User: Which surface of the target does this binder cover? The target is the flagellar basal-body rod protein FlgC from a cyanobacterial group, and the binder is a nanobody. Both chains are numbered straight through, with no antibody numbering scheme.

Target sequence: MGLNRAMDISVSGIEAQRITMELIASNLANINTTRTVYGGPYRRRVPVLSEKSLSFAEELSRAERKLHGGGVEVTEVVEDSSPFQKVYKPGHPDADEQGFVSLPNVDMSTEMVDLMYSSRLYEANITAFNATKKMMQDTLQLP

Starting nanobody, the first template: DVQLQASGGGSVQAGGSLRLSCVASQNLYSLFQMGWYRQVPGSQRERVALIVLSFKNYAGSVEGRFTISRDNAKNSIYLQMNNLKPEDSAVYYCRADYSGSYWGQGTQVTVSS

Predicted complex (target, then binder):
């Protein structure tokens, strides 16, 4: 893996982590949103990541070797298909005829744990980027 | 480098269940995204299920039948495959994405009518 490639991979991880942390923050901000502009409760938003495209020749070579890829990117943001949480609150404006309110499928503890681990991954990506940058700087220095 | 070792494939009748396992050589939370892909000969690998932190995504063809899960103590992810169909027959691969993309060796799943 070349140094330029390692830096590109690290940058893709940093960007994917930033987008992921923004989604976690959005989910937390909407944890009690029982009614959106589209109707119904907020649904947890989930990043979908893919390997960044490689040339056709690079894809064939790397798939056979199970080694390096092209980094990662967030390609979609989709809604979590998990069921809403139902809570009995018959006086609530959004309660159904049976007295149940549908709440977002967002769990505070889960989102907070995700935020903690994504911060650790972000720091690791920053560290990897800085190490690669230093190696490039040392390699490119000429007497 | 990350080494991934998939297992748990086999033959099963339609409607049956299998559980695939993938063991990583390092802590799973250092691996950002993990997932399962499958490949039928002559086709490209297709995404089956992904897990990022607590987020889980499934291909539409398997949603409701397959469940991806993670056990950080064992550095493992799993794919629980229920209500299997003949079209689920493929070689299944696990993958990790972080500072690169890493593939495990495949495990064959065969679903007979």
């Amino acid at each position: 893996m070349g140094l330029n490639r390692a830096m590109d991979i690290s940058v893709s991880g940093i960007e994917a982590q930033r987008i992921t942390m923004e989604l976690i923050a959005s989910n937390l901000a909407n944890i009690n949103t029982t009614r959106t502009v589209y109707g119904g409760p907020y649904r947890r938003r989930v990043p979908v990541l893919s390997e960044k495209s490689l040339s056709f020749a690079e894809e064939l070579s790397r798939a056979e070797r199970k080694l390096h890829g092209g980094g990662v990117e967030v390609t979609e943001v989709v809604e979590d298909s998990s069921p809403f949480q139902k809570v009995y609150k018959p006086g609530h404006p959004d309660a159904d005829e049976q007295g149940f309110v549908s709440l977002p499928n967002v769990d505070m503890s889960t989102e907070m744990v995700d935020l903690m681990y994504s911060s650790r991954l972000y720091e690791a990506n920053i560290t990897a980027f800085n190490a690669t940058k230093k190696m490039m700087q040392d390699t490119l220095q000429l007497p | 480098d990350v080494q991934l070792q998939a297992s748990g494939g086999g033959s099963v009748q339609a409607g049956g269940s299998l559980r695939l396992s993938c063991v990583a050589s390092q802590n799973l939370y250092s691996l950002f995204q993990m997932g399962w892909y499958r490949q039928v000969p002559g086709s490209q690998r297709e995404r089956v299920a992904l897990i990022v932190l607590s987020f889980k995504n499934y291909a539409g063809s398997v949603e409701g039948r397959f469940t991806i899960s993670r056990d950080n103590a064992k550095n493992s992810i799993y794919l629980q495959m229920n209500n299997l169909k003949p079209e689920d027959s493929a070689v299944y691969y696990c993958r990790a994405d972080y500072s690169g993309s890493y593939w495990g060796q495949g495990t064959q799943v065969t679903v007979s009518s």

Reply: It covers a patch built from two helices, a strand and a loop. One helix offers Ile9, Ser12, Gln17 and Thr20; the other offers Asp114, Tyr117, Leu121 and Asn125. Between them in the patch comes the strand from Val46 to Glu51, with the glycine-rich stretch around His68 to Val72 at one side. The middle is largely greasy, while Arg44, Glu51, Glu76 and Asp114 add charge. Every structure here is a model, and each effect on binding is a computed interface score, not a laboratory result.

User: What happens with tryptophan in place of Gln33, in the first binding loop, and aspartate in place of Phe55, in the second?

Reply: This variant scores far below the template in the prediction. In the template, binder Gln33 hydrogen-bonds through its side chain to the backbone of target Leu49, and Phe55 packs against Val46. The model finds no reliable placement for the variant, so its new contacts can't be read. A charged aspartate probably suits the greasy Val46 poorly, but the two replacements are not separated. The template stays.

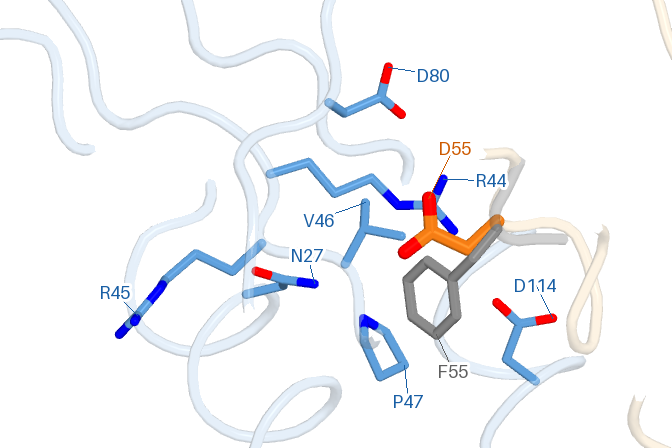
Aspartate in place of Phe55, laid onto the earlier pose, with the old side chain in gray, the new one in orange and target residues including Arg44, Val46 and Asp114 in blue. Throughout, dashed lines are the polar contacts of just the one model drawn; the text goes by what most predictions agree on, which may be fewer bonds.

User: Next, valine in place of Leu53 in the second loop, with arginine in place of Tyr98 in the third?

Reply: Predicted binding is reduced, and the template is kept. Leu53 normally packs on target Asp114 and Tyr117, while Tyr98 only grazes Val72. Again the modelled pose is too uncertain to show what replaces those contacts. One plausible cause is arginine's charge beside a greasy valine, though the shorter side chain at position 53 could contribute too.

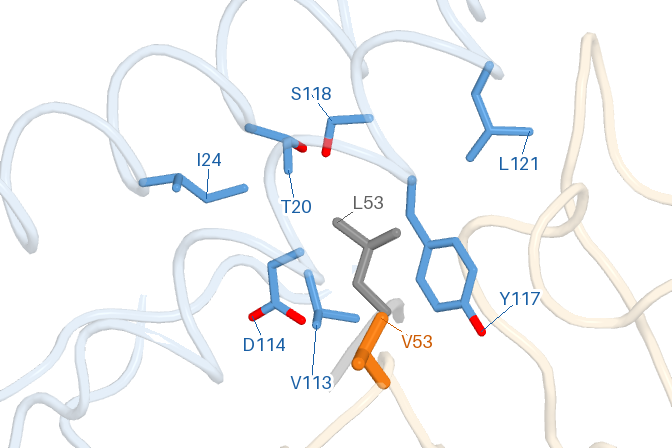
Valine in place of Leu53, shown with target residues including Asp114, Tyr117 and Leu121.

User: And a variant with four replacements: leucine in place of Tyr29, valine in place of Asn57, histidine in place of Arg95 and isoleucine in place of Tyr98?

Reply: Predicted binding is essentially unchanged, so the template carries on. In the first loop, Leu29 still packs on target Tyr117, as Tyr29 does. Val57, in the second loop, keeps a light touch on Val78. In the third loop, His95 and Ile98 lose steady contact, but the residues they replace only brush Ser50, Glu51 and Val72. Little was there to lose, which may be why the score holds.

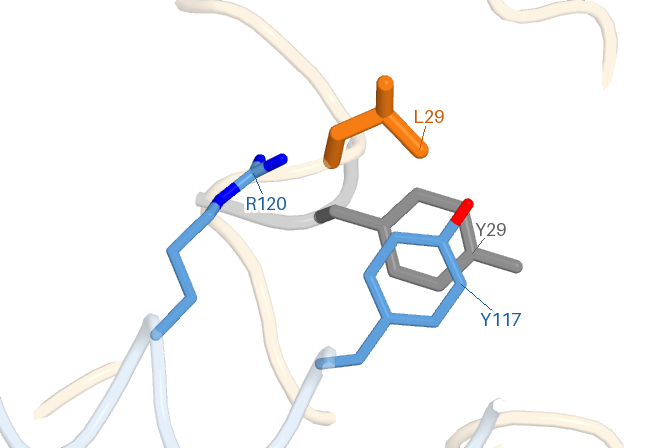
Leucine in place of Tyr29, shown with target residues Tyr117 and Arg120.

User: How about phenylalanine in place of Tyr29 and tyrosine in place of Ser54, in the second loop?

Reply: The pair is predicted to destabilize the complex severely, and the template remains. Ser54 is a small residue with a big role: its side chain hydrogen-bonds to target Arg44 and Asp114, and its backbone also bonds to Asp114. No trustworthy pose emerges for the variant. Tyrosine is much bulkier than serine and may not fit there, but the change at position 29 came along with it.

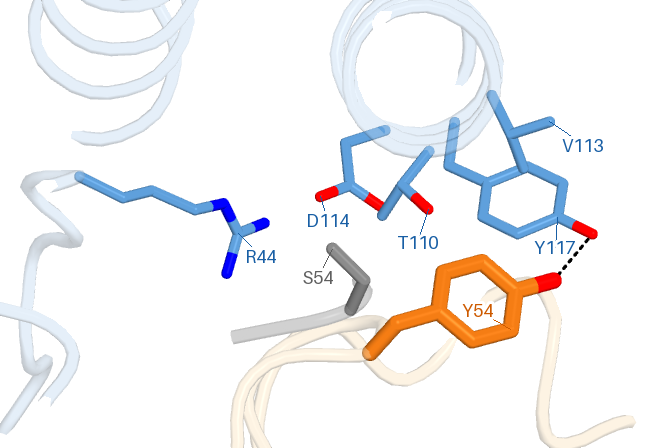
Tyrosine in place of Ser54, shown with target residues including Arg44, Asp114 and Tyr117.

User: Suppose aspartate replaces Tyr29, valine replaces Phe32, tryptophan replaces Leu53 and lysine replaces Asp97?

Reply: This comes out far behind in the prediction; the template is untouched. Three of these positions do real packing: Tyr29 on target Tyr117, Phe32 on Gln17, Thr20, Leu49 and Leu121, and Leu53 on Asp114 and Tyr117. Asp97, in the third loop, only grazes Val72. The variant's placement is unreliable, so the damage can't be assigned. Putting a charge where Tyr29 meets another aromatic ring is one likely problem.

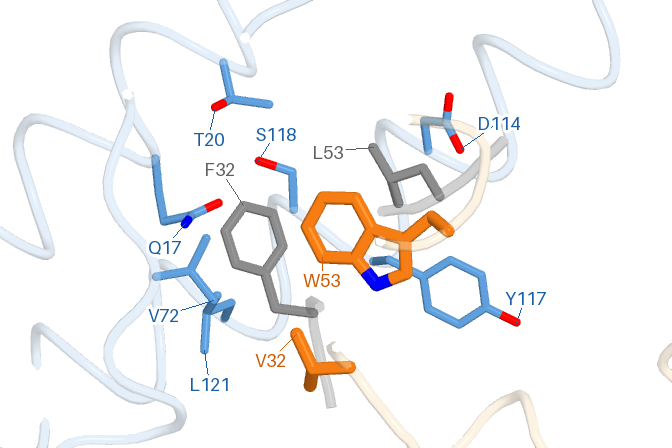
Tryptophan in place of Leu53 and valine in place of Phe32, shown with target residues including Gln17, Thr20, Tyr117 and Leu121.

User: What about isoleucine in place of Leu50, in the second loop, with valine in place of Tyr98?

Reply: The score neither rises nor falls appreciably, and the template stays. The modelled pose shifts. Ile50 packs on target Leu49 rather than Val48, and binder Val52 joins it there. In exchange, Gln33 loses its hydrogen bond and packing at Leu49, Ser101 leaves Glu51, and Val98 has no steady partner. The new greasy contacts perhaps offset the lost polar ones.

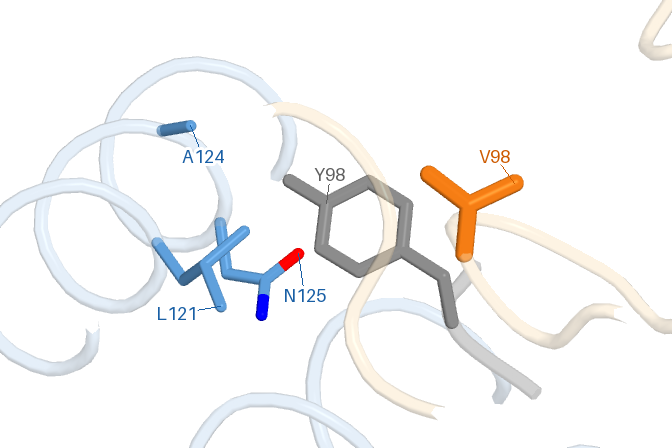
Valine in place of Tyr98, shown with target residues Leu121, Ala124 and Asn125.

User: Then proline in place of Phe32 and isoleucine in place of Phe55?

Reply: Predicted binding is again about level, so nothing is carried forward. Pro32 keeps only Leu121 from Phe32's set of target contacts. Ile55 reaches Arg44 and Asp80 as well as Val46. The pose shifts too: Gln33 packs on Val48, Asn57 packs on Val78, and the backbones of Lys56 and target Ser81 hydrogen-bond. Gains in the second loop may compensate for the thinner first loop.

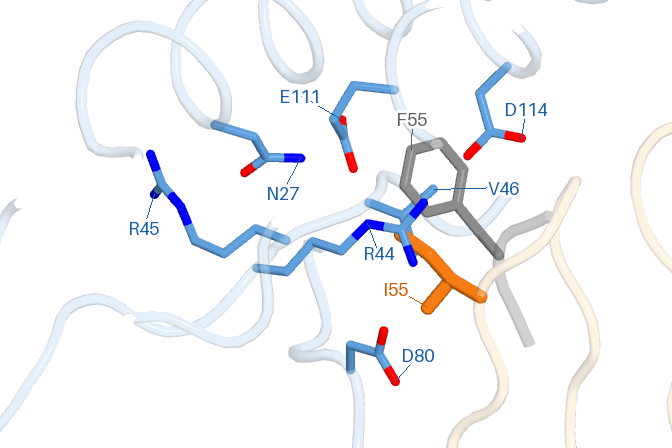
Isoleucine in place of Phe55, shown with target residues including Arg44, Val46 and Asp80.

User: Does isoleucine in place of Leu53 work alongside arginine in place of Tyr98?

Reply: It scores below the template, which is retained. Ile53 still packs on target Asp114 and Tyr117, so that contact survives. Arg98 merely brushes Asn125. Elsewhere, the backbone of Ser54 loses its bond to Asp114, and Ser101 no longer packs on Glu51. Those losses fit the weaker prediction, although the contacts don't show which replacement causes them.

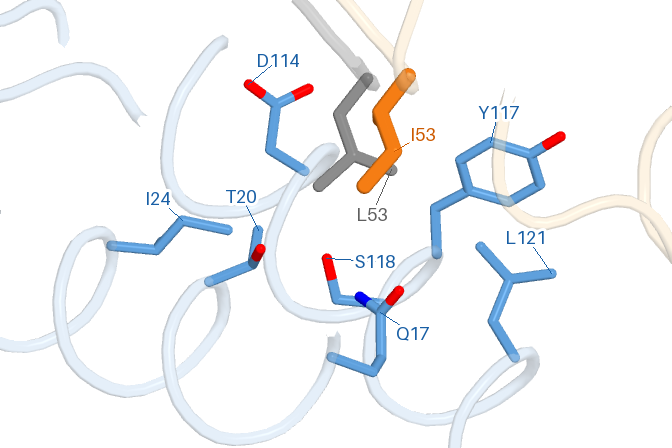
Isoleucine in place of Leu53, shown with target residues including Asp114, Tyr117 and Leu121.

User: Consider tryptophan in place of Tyr29, alanine in place of Phe32, serine in place of Asn57 and proline in place of Arg95.

Reply: The variant is predicted to weaken binding, and the template holds its place. Trp29 only skims target Tyr117, and Ala32 does little more than touch Gln17 and Leu121. Ser57 and Pro95 have no steady contact, and Ser101 drops away from Glu51. Tyr98 does pack on Val72, but that doesn't make up the deficit. Alanine's small side chain probably leaves much of Phe32's contact area unfilled.

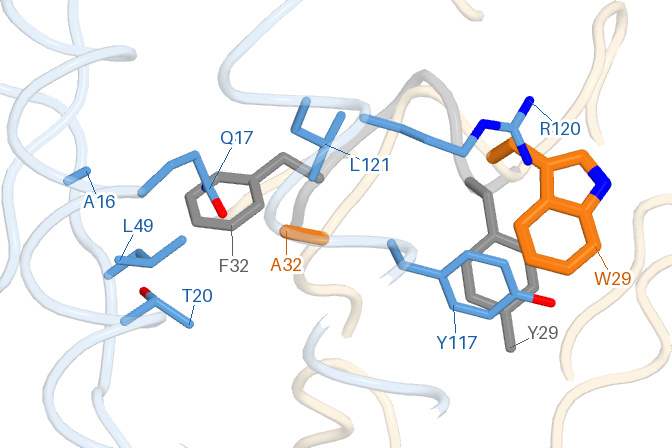
Alanine in place of Phe32 and tryptophan in place of Tyr29, shown with target residues including Gln17, Leu49, Tyr117 and Leu121.

User: Now phenylalanine in place of Leu31, in the first loop, and tyrosine in place of Val52, in the second?

Reply: This one comes out ahead in the prediction and becomes the new template. Val52 has no steady contact beforehand. Tyr52 hydrogen-bonds to target Gln17 and Thr20 and packs on Thr20, Pro47 and Leu49. Tyrosine suits this mixed spot, plausibly because it brings both a ring and a polar group. Phe31 loses Leu31's faint touch on Leu121, while the backbone of Ser99 gains a bond to that of Gly71.

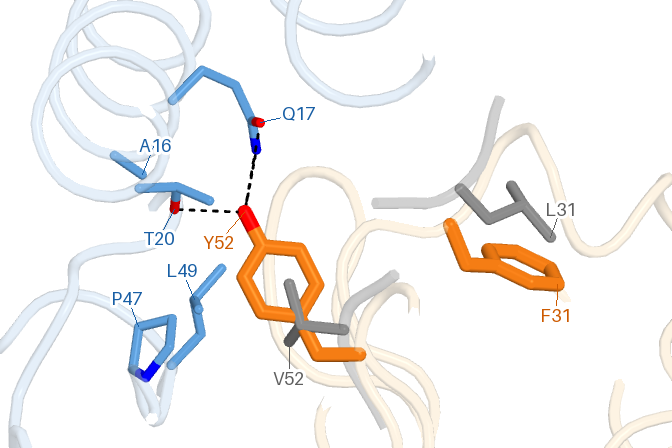
Tyrosine in place of Val52 and phenylalanine in place of Leu31, shown with target residues including Gln17, Thr20, Pro47 and Leu49.

User: On that template, what do leucine for Tyr29, isoleucine for Phe55, isoleucine for Gly100 and valine for Ser101 do?

Reply: Together they are predicted to weaken binding greatly, so the template is unchanged. Leu29 keeps target Tyr117 but loses Tyr29's packing and hydrogen bond with Arg120. Ile55 keeps Val46 and Pro47 but not Ile24 or Arg44. Ile100 only brushes Ile9 and His68. In the third loop, Ser101 had bonded through its side chain to the backbone of Glu51; valine's side chain cannot, and Val101 sits by His68 instead. Gln33's contacts with Leu49 and the salt bridge from framework Arg47 to Glu76 also vanish. Losing so many polar links probably hurts.

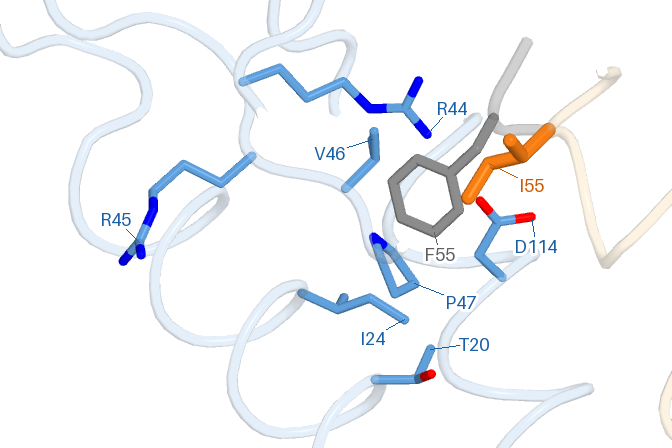
Isoleucine in place of Phe55, shown with target residues including Ile24, Arg44, Val46 and Pro47.

User: And tyrosine in place of Phe32 with arginine in place of Gly100?

Reply: Predicted binding is improved, and this variant becomes the template. Tyr32 keeps Phe32's packing on target Leu49, Val72 and Leu121, adds Gln17, and hydrogen-bonds to Asn125. Arg100, in the third loop, bonds to the backbone of Lys66 and packs on His68 and Gly69, where glycine made only light contacts. Ser99's side chain also gains a bond to the backbone of His68. The added polar contacts are a reasonable explanation, shared between the two replacements.

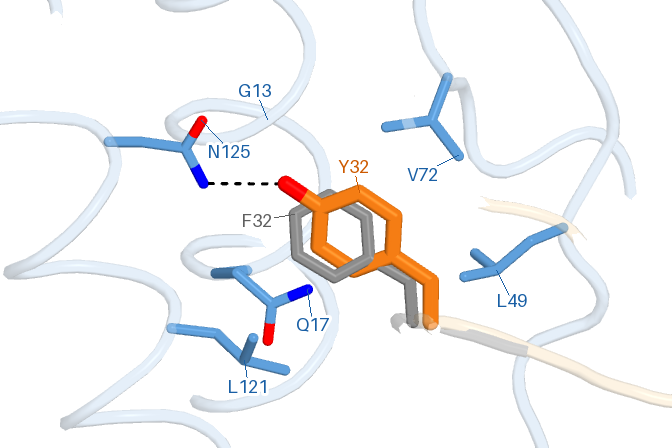
Tyrosine in place of Phe32, shown with target residues including Gln17, Leu49, Leu121 and Asn125.

User: What if phenylalanine replaces Leu50, aspartate replaces Asn57, asparagine replaces Ser99 and histidine replaces Arg100?

Reply: The variant scores far below the template, which stays. Phe50 and Asp57 have no steady contact, whereas Asn57 had packed on target Val48. Asn99 and His100 hover near the His68 to Gly70 loop without the hydrogen bonds that Ser99 and Arg100 made. Arg47's salt bridge with Glu76 and Glu63's bond to Ser81 go as well. The loss of these polar anchors likely matters, but no single replacement can be blamed.

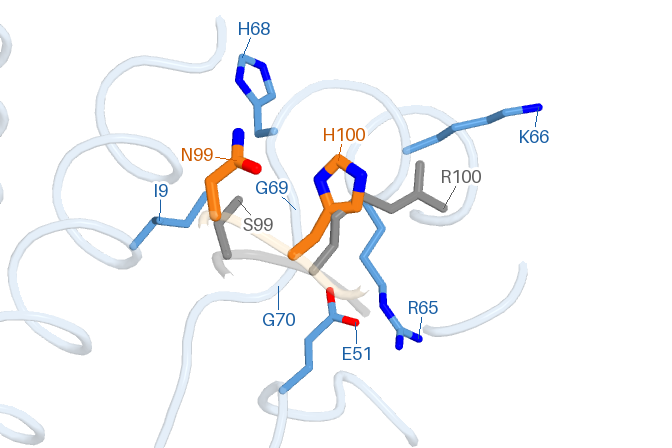
Histidine in place of Arg100 and asparagine in place of Ser99, shown with target residues including Ile9, Lys66, His68 and Gly69.

User: Try leucine in place of Tyr32, phenylalanine in place of Tyr52, serine in place of Phe55 and phenylalanine in place of Tyr98.

Reply: The combination is predicted to strengthen binding, and it becomes the template. Leu32 packs on target Gln17, Leu49 and Leu121 but gives up the bond to Asn125. Phe52 loses the bonds to Gln17 and Thr20, yet packs on Thr20, Val46, Pro47 and Leu49. Ser55 retains only Val46. Phe98 now packs on Leu121 and Asn125, where Tyr98 only grazed Gly71 and Val72. As the pose shifts, Arg95 bonds to the backbone of Leu49, and Ser99 packs on Ile9 while its backbone bonds to Ser12. Greasier side chains seem to suit the greasy center, though the four changes can't be ranked.

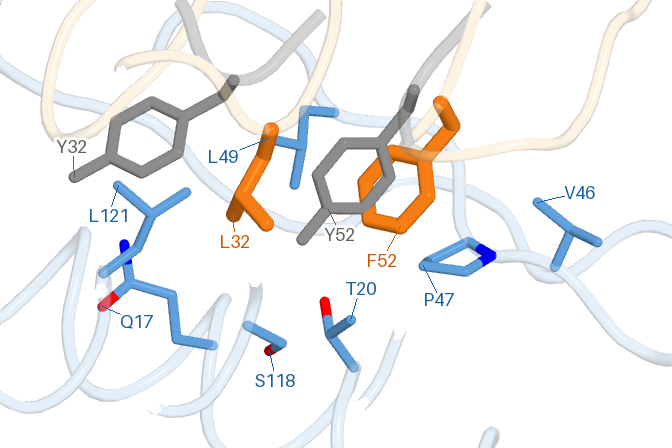
Leucine in place of Tyr32 and phenylalanine in place of Tyr52, shown with target residues including Gln17, Val46, Leu49 and Leu121.

User: From there, what about tyrosine in place of Phe52 and phenylalanine in place of Ser55?

Reply: The complex is predicted to be much less stable, so the template stands. Locally the variant looks richer: Tyr52 regains hydrogen bonds to target Gln17 and Thr20, and Phe55 packs on Ile24, Arg44, Val46 and Pro47. But the pose shifts, and Leu32 loses its packing on Gln17, Leu49 and Leu121, while Phe31 moves onto Tyr117 and Leu121. The same two residues sat in an earlier template beside Tyr32 and Tyr98, so their value probably depends on their neighbors.

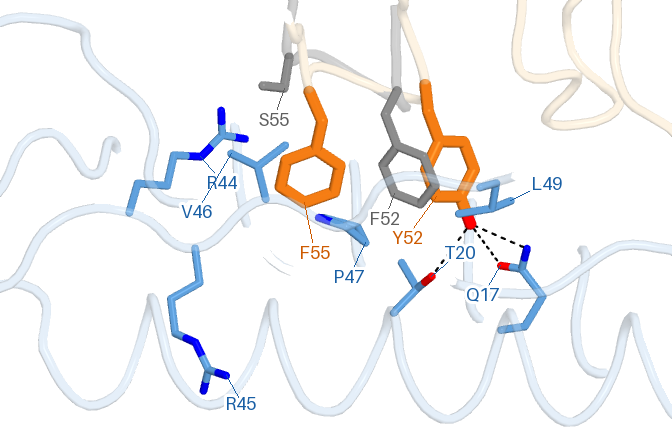
Tyrosine in place of Phe52 and phenylalanine in place of Ser55, shown with target residues including Gln17, Thr20, Val46 and Leu49.

User: Which design is best overall?

Reply: The best is the variant that brought in Leu32, Phe52, Ser55 and Phe98, on top of the earlier Phe31 and Arg100. It scores far above the starting nanobody in the prediction.

Final nanobody: DVQLQASGGGSVQAGGSLRLSCVASQNLYSFLQMGWYRQVPGSQRERVALIFLSSKNYAGSVEGRFTISRDNAKNSIYLQMNNLKPEDSAVYYCRADFSRSYWGQGTQVTVSS

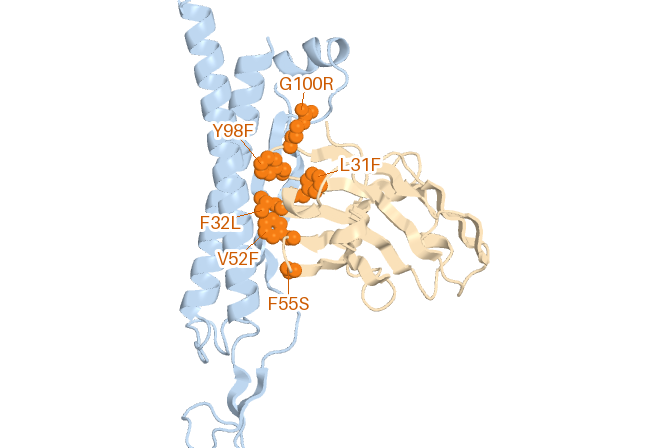
The whole final complex, with the target in pale blue, the nanobody in pale orange and the side chains that differ from the start as orange spheres.

User: So what does this target want from a binder?

Reply: The predictions favor a greasy center with polar anchors around it. Position 52 wants an aromatic ring against Thr20, Pro47 and Leu49; phenylalanine serves in the final design, and tyrosine served in an earlier one. Position 32 wants a side chain that fills space near Leu49 and Leu121: phenylalanine, tyrosine and leucine all appear in templates, while alanine makes only weak contact. At position 98, phenylalanine suits Leu121 and Asn125, and arginine is best avoided, since both variants carrying it fall behind, each with a change at Leu53.

Around that center, keep Ser54 for Arg44 and Asp114, Gln33 for the backbone of Leu49, Ser101 beside Glu51, and Arg47 for its salt bridge with Glu76. Leu53 and Tyr29 are sound choices near Asp114 and Tyr117, though leucine at 29 is tolerated in one variant. Ser99 and Arg100 support the third loop near Ile9. Position 55 depends on context: serine works in the final design, phenylalanine worked earlier, and aspartate appears only in a variant that falls far behind. Most of these changes came in groups, so treat each preference as a lead to test alone.